Engineer: The target is an N-acetyltransferase domain-containing protein from Actinomycetota: MRGFIHLANCDSMIGTDGGIMLKGELVYLVPLDIANAETARAWINDPEVNQWLLSGQNPVSREGERAFYLADETDRAAGSAYRFEIHVAEDDRYIGNCGIEQVDRTHRHAEIGICIGSLPDQNRGFGRDTLVTLLRFGFDTLGLHRIAILANAENERAVHLYGSVGFTEVGREREVVFMRGKFRDHVVLDMLDREFRARYGE

The starting nanobody, numbered sequentially along its chain, is: QVQLQESGGGLVQPGGSLRLSCIASGRLLSRNSMGWFRQVPGKERTFVSGISSRGGLPYYVNSVKGRFTISRDRAKNTVYLQMNSLKPEDTAVYYCAAFWFFFGSMYWGQGTQVTVSS

In silico complex, binder last:
Amino acid sequence: MRGFIHLANCDSMIGTDGGIMLKGELVYLVPLDIANAETARAWINDPEVNQWLLSGQNPVSREGERAFYLADETDRAAGSAYRFEIHVAEDDRYIGNCGIEQVDRTHRHAEIGICIGSLPDQNRGFGRDTLVTLLRFGFDTLGLHRIAILANAENERAVHLYGSVGFTEVGREREVVFMRGKFRDHVVLDMLDREFRARYGE
Amino acid sequence: QVQLQESGGGLVQPGGSLRLSCIASGRLLSRNSMGWFRQVPGKERTFVSGISSRGGLPYYVNSVKGRFTISRDRAKNTVYLQMNSLKPEDTAVYYCAAFWFFFGSMYWGQGTQVTVSS
Repeated sequence: MRGFIHLANCDSMIGTDGGIMLKGELVYLVPLDIANAETARAWINDPEVNQWLLSGQNPVSREGERAFYLADETDRAAGSAYRFEIHVAEDDRYIGNCGIEQVDRTHRHAEIGICIGSLPDQNRGFGRDTLVTLLRFGFDTLGLHRIAILANAENERAVHLYGSVGFTEVGREREVVFMRGKFRDHVVLDMLDREFRARYGE
Repeated sequence: QVQLQESGGGLVQPGGSLRLSCIASGRLLSRNSMGWFRQVPGKERTFVSGISSRGGLPYYVNSVKGRFTISRDRAKNTVYLQMNSLKPEDTAVYYCAAFWFFFGSMYWGQGTQVTVSS
């Protein structure tokens, strides 16, 4: 068996407990587990976290959070989205969520998102490692050509991080969300498969 | 900024049908999921059905699967809930909701009463 199967195709996607796991250098990504829903809900209702969310700051109820988990199950089965919990490899600590959304198999593009909800775990390289891990899954496993990411234009740290990972700014969605008394812009960035492979290839 | 307005509620006999509509306005509609929740007096609002943003499929709780159909007209920013084979236990106030992936906010409509008399 071992000599007849190229395990490199599966190593980054095979979990220790029989589930799917994407391995990074500092983090690993596993499918969403509803047992963690209250932790995730506490993050998204925290003003220090939700001030940067693309969709605004209205609170999320338990049933609202449960609806996201039902959506995730359905979207994964359809191949239209793949969402993950972010865990620190060293101590298994659950620190945020990420995923690939709006997967288009015909044109081979998608959008990704990331939220490190645990504030003490921000700015420690976990976000960068998550993005690279997720990009590898999108480009190598899903066979995508283009992956986009959006940020609140005022979130200078996120915009800087995305640039340092290798994303290119391609536009701005002007005044797209109303938050904290005024309209805010989103910056749109993307990366092409050949750019990913040039930067992170073997 | 996201505003939701439901319509289509009413009184119907068991086995009957109703179609709920929800018109959404705002700038972030292309990236949101939309759906329906319902509330019986004295109980928490519970999820009924949703439809994800672009490329997603509809999803339902088990108690309505096969009887309810959710659909979305993106050109009109409208979500519909076709409710067939209605039962007395479907009696509730139905709320339209818009919600976002990756820890998004939730936005609610005003609610529309559905009463299935028995």

Where does it sit?

Analyst: Across the target's helical Glu63 to Ala78 stretch and strand residues including Glu101, Glu111 and Val176. All structures and binding outcomes here are predictions, with no affinity measurements behind them. Substituted residues are the binder's; their contacts are the target's.

Engineer: CDR2's Ser53 and Arg54 graze Gln102, and CDR3's Gly104 grazes Ser55 and Val60. If I introduce Ser53 to Arg, Arg54 to Tyr and Gly104 to Asp, does predicted binding go down?

Analyst: Yes, it drops. No reliable pose emerges, so contacts cannot explain why.

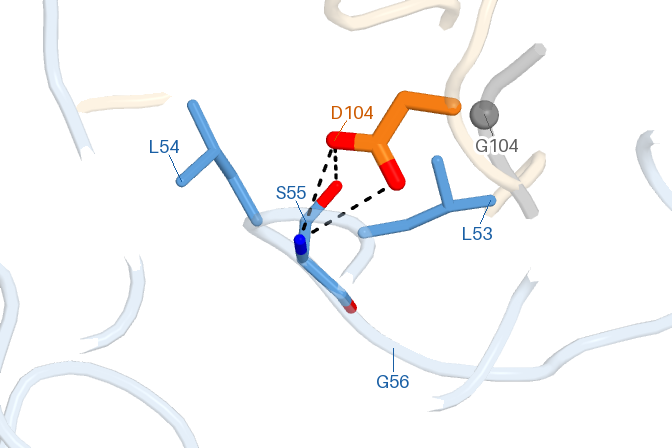
Gly104 to Asp near target Leu53 to Gly56, with old side chains gray, new ones orange and target residues blue. Throughout, dashed lines are the polar contacts of just the one model drawn; the discussion ignores those that don't recur across predictions.

Engineer: In CDR3, Phe101 rests on Glu101, and Phe103 nestles among Trp43, Ile44, Leu53 and Cys115. How does Phe101 to Ile with Phe103 to Asn stack up against the parent sequence?

Analyst: Far behind in the prediction, without a dependable pose. Polar asparagine plausibly suits that greasy pocket poorly.

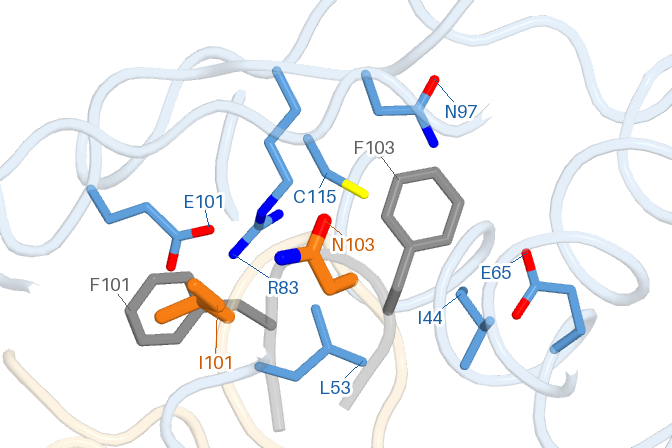
Phe101 to Ile and Phe103 to Asn, with target Ile44, Leu53 and Glu101.

Engineer: CDR3's Phe99 touches Ala67, and Phe102 covers Gly99, Glu101 and Gly113. Would I regret ordering Phe99 to Tyr, Phe102 to Leu and Gly104 to Arg?

Analyst: No, predicted binding improves, making this the parent sequence. The pose shifts: Tyr99 hydrogen-bonds to Asp75, Leu102 keeps the strand contacts, and Arg104 lies against Ile44 and Phe68, forming a salt bridge with Glu65. Filling the space beside glycine may help, though no substitution is isolated.

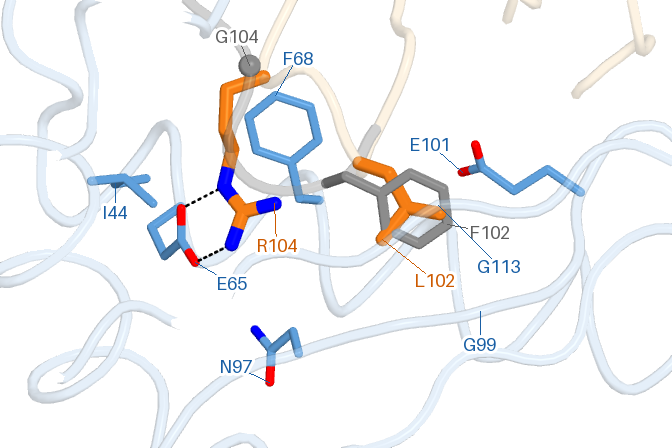
Phe102 to Leu and Gly104 to Arg, with target Ile44, Glu65, Phe68 and Gly113.

Engineer: CDR1's Arg31 forms salt bridges with Glu111 and Glu173, Ser53 hydrogen-bonds to Gln102, and Leu102 covers the strands. Where does Arg31 to Lys, Ser53 to Trp and Leu102 to Tyr land?

Analyst: Far below the parent sequence, with no trustworthy predicted pose. Lysine may bridge two carboxylates less well, or the added rings may crowd the site.

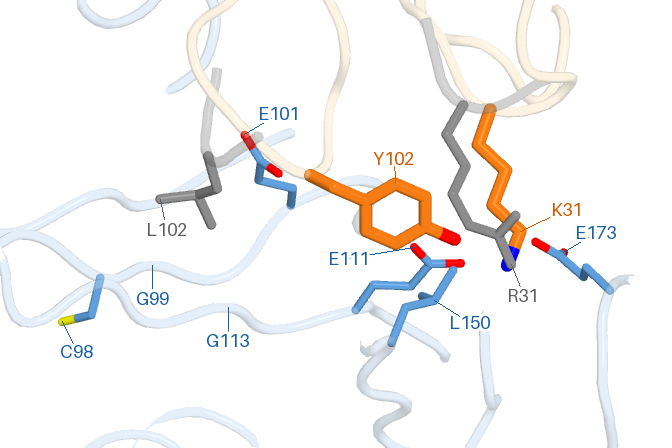
Arg31 to Lys and Leu102 to Tyr on the earlier pose, with target Gly99, Glu111 and Glu173.

Engineer: CDR1's Asn32 has no steady partner, Tyr99 touches Ala71 and Asp75, and Phe103 now meets Leu54 and Leu150. Verdict on Asn32 to Phe, Tyr99 to Phe and Phe103 to Tyr?

Analyst: Detrimental, as modelled. Phe32 only brushes Ser55, Phe99 meets Phe68, and Tyr103 touches Leu53 and Leu54. Losing the hydrogen bonds from 99 to Asp75 and from 103's backbone to Leu54 may contribute.

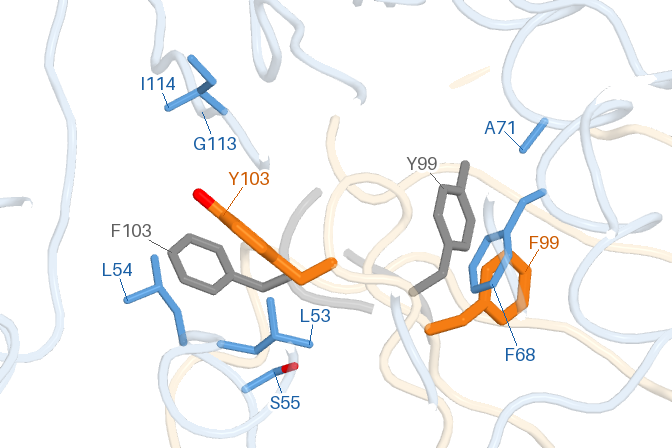
Tyr99 to Phe and Phe103 to Tyr, with target Leu53, Leu54, Phe68 and Ala71.

Engineer: In CDR1, Ser33 skims Gln102 and Met34 lacks a partner; CDR3's Trp100 touches Leu54 and hydrogen-bonds to Glu101. With Ser33 to Asp, Met34 to Leu and Trp100 to Ser, does binding go down?

Analyst: No, it is predicted to rise, and this becomes the parent sequence. Ser100 hardly touches anything, Leu34 remains unengaged, and Asp33 sits near like-charged Asp75, none of which explains the gain. Perhaps shedding bulk permits the accompanying shift, in which binder Arg27 gains a hydrogen bond to Arg174's backbone.

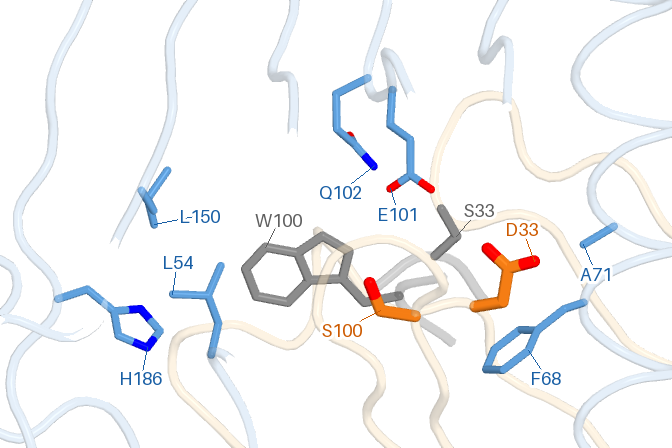
Ser33 to Asp and Trp100 to Ser, with target Leu54, Phe68, Glu101 and Gln102.

Engineer: CDR1's Ser30 grazes Gln102. On the helix, CDR2's Tyr59 covers Leu70, Ala71 and Thr74, and Tyr99 covers Ala67 and Phe68. How does Ser30 to Arg, Tyr59 to Asn and Tyr99 to Ser compare?

Analyst: Far behind, and the prediction finds no settled pose. Removing both rings probably leaves the helix poorly covered.

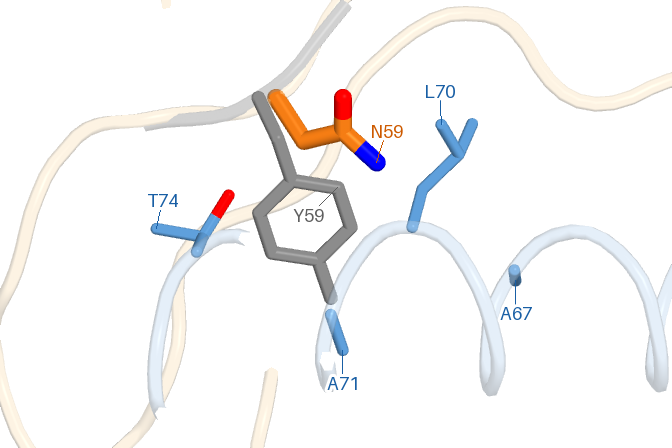
Tyr59 to Asn on the earlier pose, with target Ala67, Leu70, Ala71 and Thr74.

Engineer: CDR2's Gly55 makes no steady contact, and CDR3's Met106 touches Gly64. Would I regret Gly55 to Ala with Met106 to Phe?

Analyst: No, computed binding improves, giving a new parent sequence. Ala55 brushes Ala78 and Ser80. Phe106 spans Val60, Gly64 and Phe68, its backbone hydrogen-bonding to Asn58. The ring likely fills that nonpolar patch better, though alanine may contribute.

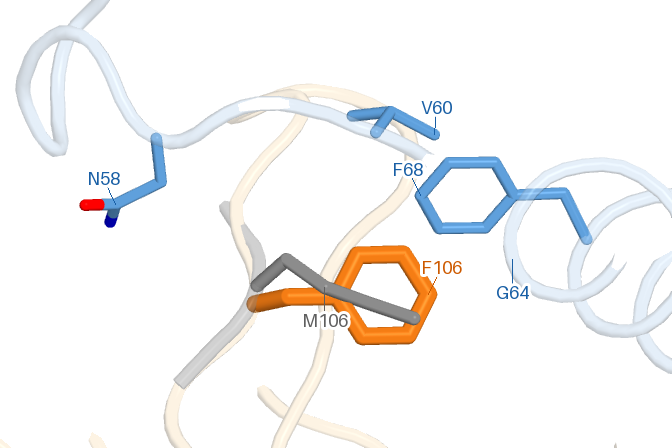
Met106 to Phe, with target Asn58, Val60, Gly64 and Phe68.

Engineer: Arg31 still pairs with both glutamates, and Tyr59 lies along the helix. Where does Arg31 to Met with Tyr59 to Val land?

Analyst: Far lower in predicted binding. The pose shifts, Met31 meets Glu101 and Gly113, and Val59 loses the helix. Missing charge and shorter reach are both plausible causes.

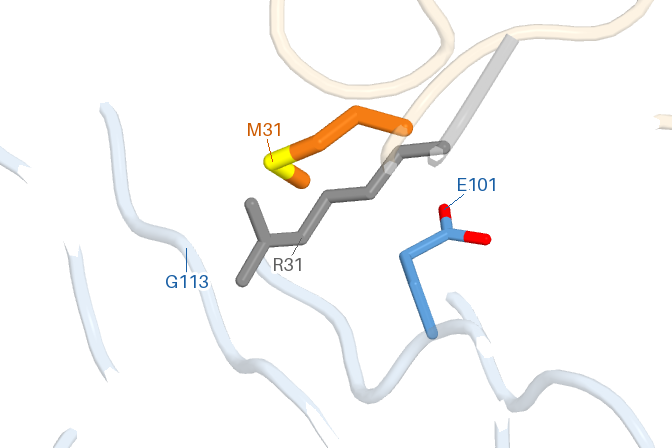
Arg31 to Met, the old binder overlaid on the new pose, with target Glu101 and Gly113.

Engineer: Ser30 skims Gln102, and Tyr99 leans on Ala67 and Phe68. Verdict on Ser30 to Thr with Tyr99 to Ser?

Analyst: Strongly detrimental in the model. Thr30 behaves like serine, while Ser99 scarcely reaches Phe68 and neighboring CDR3 contacts loosen. The missing ring is the likelier cause.

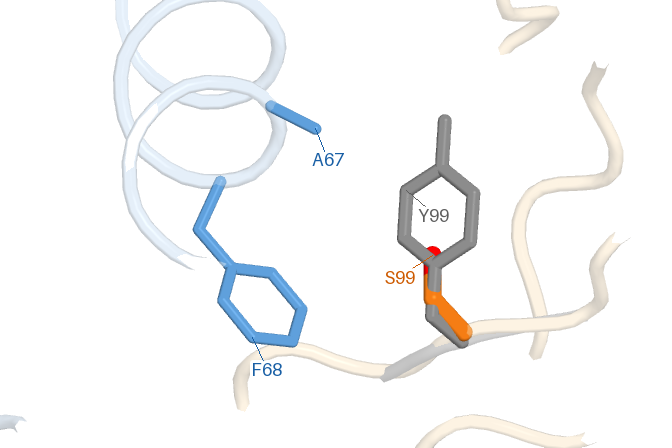
Tyr99 to Ser, with target Ala67 and Phe68.

Engineer: CDR1's Leu28 touches Val176, Ala55 grazes Ala78 and Ser80, and Tyr99 holds the helix. Do Leu28 to Gly, Ala55 to Gly and Tyr99 to Arg lower binding?

Analyst: Yes, predicted binding drops. Neither glycine makes steady contact, and Arg99 keeps Phe68 but loses Ala67. Reduced nonpolar contact may be responsible.

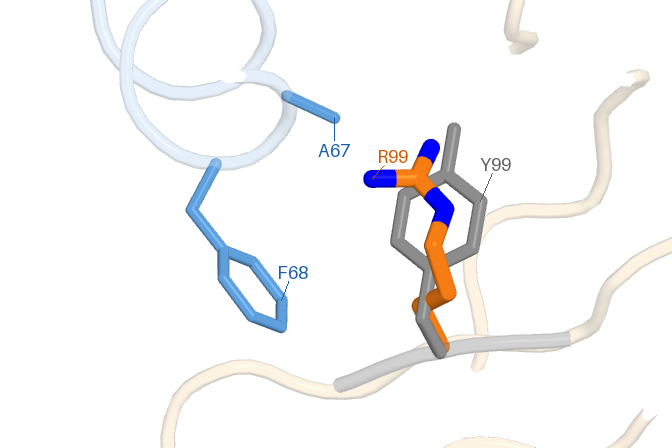
Tyr99 to Arg, with target Ala67 and Phe68.

Engineer: Arg31 has its salt bridges, CDR2's Leu57 touches Thr74, and Leu102 covers Gly99, Glu101, Ile112 and Gly113. How does Arg31 to Tyr, Leu57 to Gln and Leu102 to Asn stack up?

Analyst: Far behind, as computed. Tyr31 hydrogen-bonds to Glu111 but cannot form salt bridges, Gln57 retains Thr74, and Asn102 keeps only Glu101. Both charge pairing and strand coverage probably suffer.

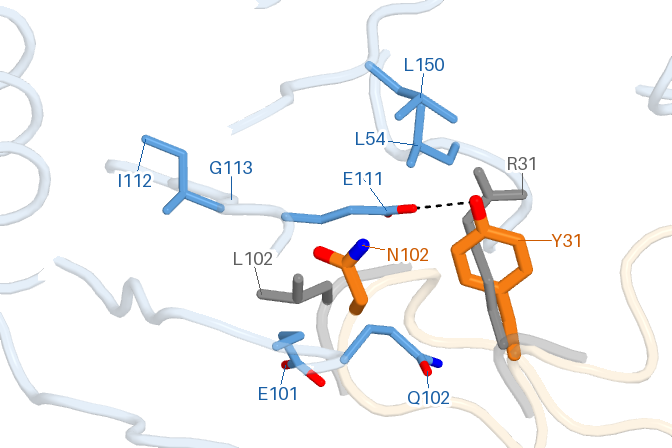
Arg31 to Tyr and Leu102 to Asn, with target Glu101, Glu111, Ile112 and Gly113.

Engineer: Leu28 touches Val176, Asn32 is free, and Phe103 meets Leu54, Ser55 and His186. Would I regret Leu28 to Asn, Asn32 to Tyr and Phe103 to Trp?

Analyst: Not really; predicted binding is about unchanged, and the parent sequence stays. Asn28 and Tyr32 make only glancing contact. Trp103 adds Leu150 and a hydrogen bond to Glu111, perhaps offsetting binder Arg31's lost bridge to Glu173.

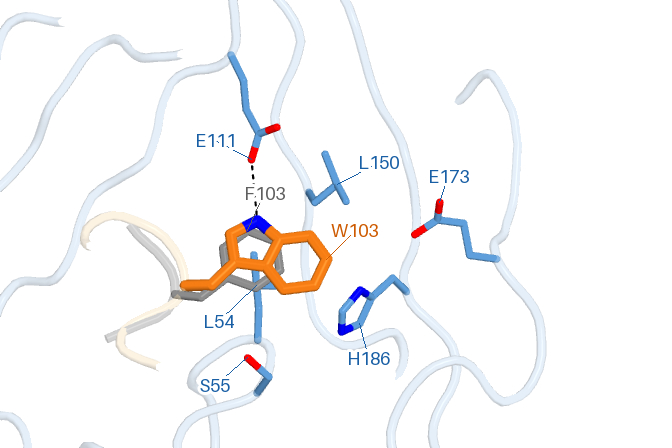
Phe103 to Trp, with target Leu54, Glu111, Leu150 and His186.

Engineer: CDR2's Pro58 skims Thr74, beside Tyr59 on the helix. Where does Pro58 to Asp with Tyr59 to Gln land?

Analyst: Far below, in a different predicted pose. Asp58 has no steady partner, and Gln59 touches Ala67, hydrogen-bonding to its backbone. Losing tyrosine's broad face or proline's rigidity could explain it.

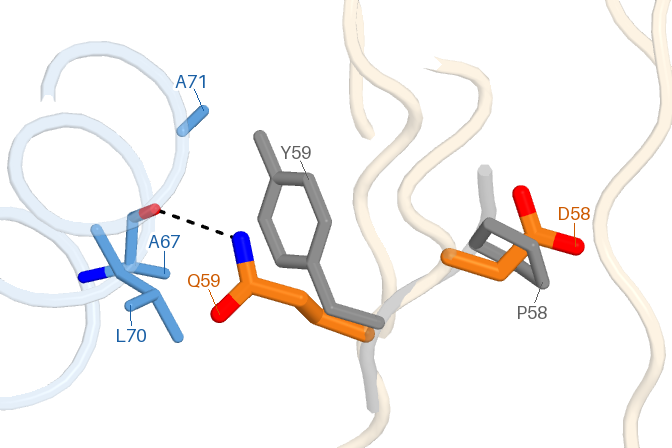
Pro58 to Asp and Tyr59 to Gln, the old binder overlaid on the new pose, with target Ala67, Leu70 and Ala71.

Engineer: Phe101 sits among Leu32, Phe68, Arg83 and Asn97, and Phe103 by Leu54, Ser55 and His186. Verdict on Phe101 to Tyr with Phe103 to Trp?

Analyst: Neutral in the prediction, so neither is kept. Tyr101 hydrogen-bonds to Asn97 and Trp103 adds Val177, while binder Leu102 and Phe106 lose some contacts. Gains and losses may cancel.

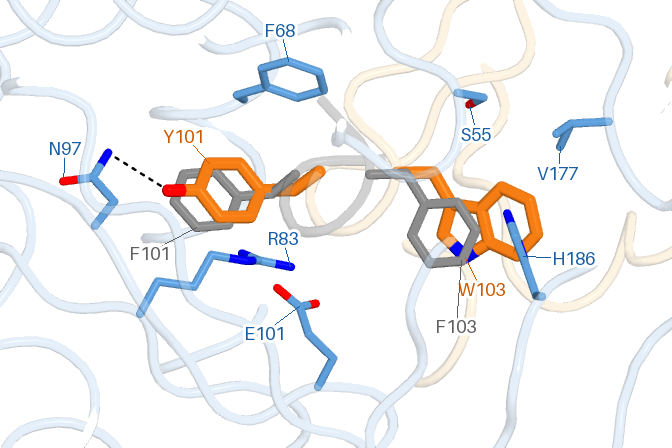
Phe101 to Tyr and Phe103 to Trp, with target Phe68, Asn97, Val177 and His186.

Engineer: Which design comes out best?

Analyst: The one carrying Asp33, Leu34, Ala55, Tyr99, Ser100, Leu102, Arg104 and Phe106, predicted to bind far better than the start, with a confidently modelled interface: QVQLQESGGGLVQPGGSLRLSCIASGRLLSRNDLGWFRQVPGKERTFVSGISSRAGLPYYVNSVKGRFTISRDRAKNTVYLQMNSLKPEDTAVYYCAAYSFLFRSFYWGQGTQVTVSS

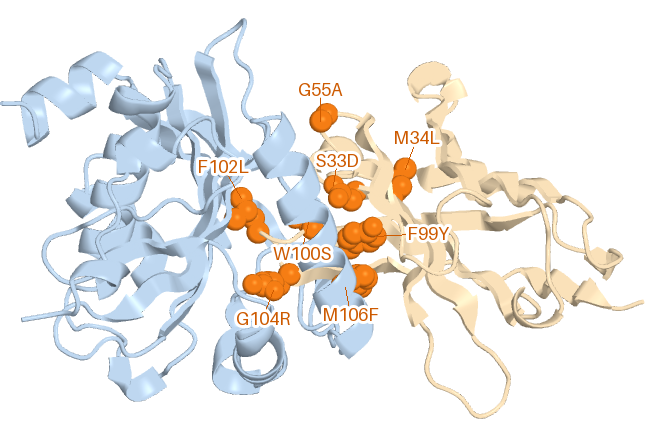
The final complex, target pale blue and binder pale orange, with side chains that differ from the start as orange spheres.

Engineer: What does this target want?

Analyst: The predictions favor binder aromatics along the helix: Tyr59, Tyr99 and Phe106. They favor Arg31 facing target Glu111 and Glu173, Leu102 over the strand glycines, and Arg104 reaching target Ile44 and Leu53. Positions 101 and 103 suit aromatics, tolerating tyrosine and tryptophan respectively, while 100 can be small. They argue against losing the rings at 59 or 99, replacing Arg31, or putting asparagine at 102 or 103. Because substitutions always come in groups, each preference remains an inference.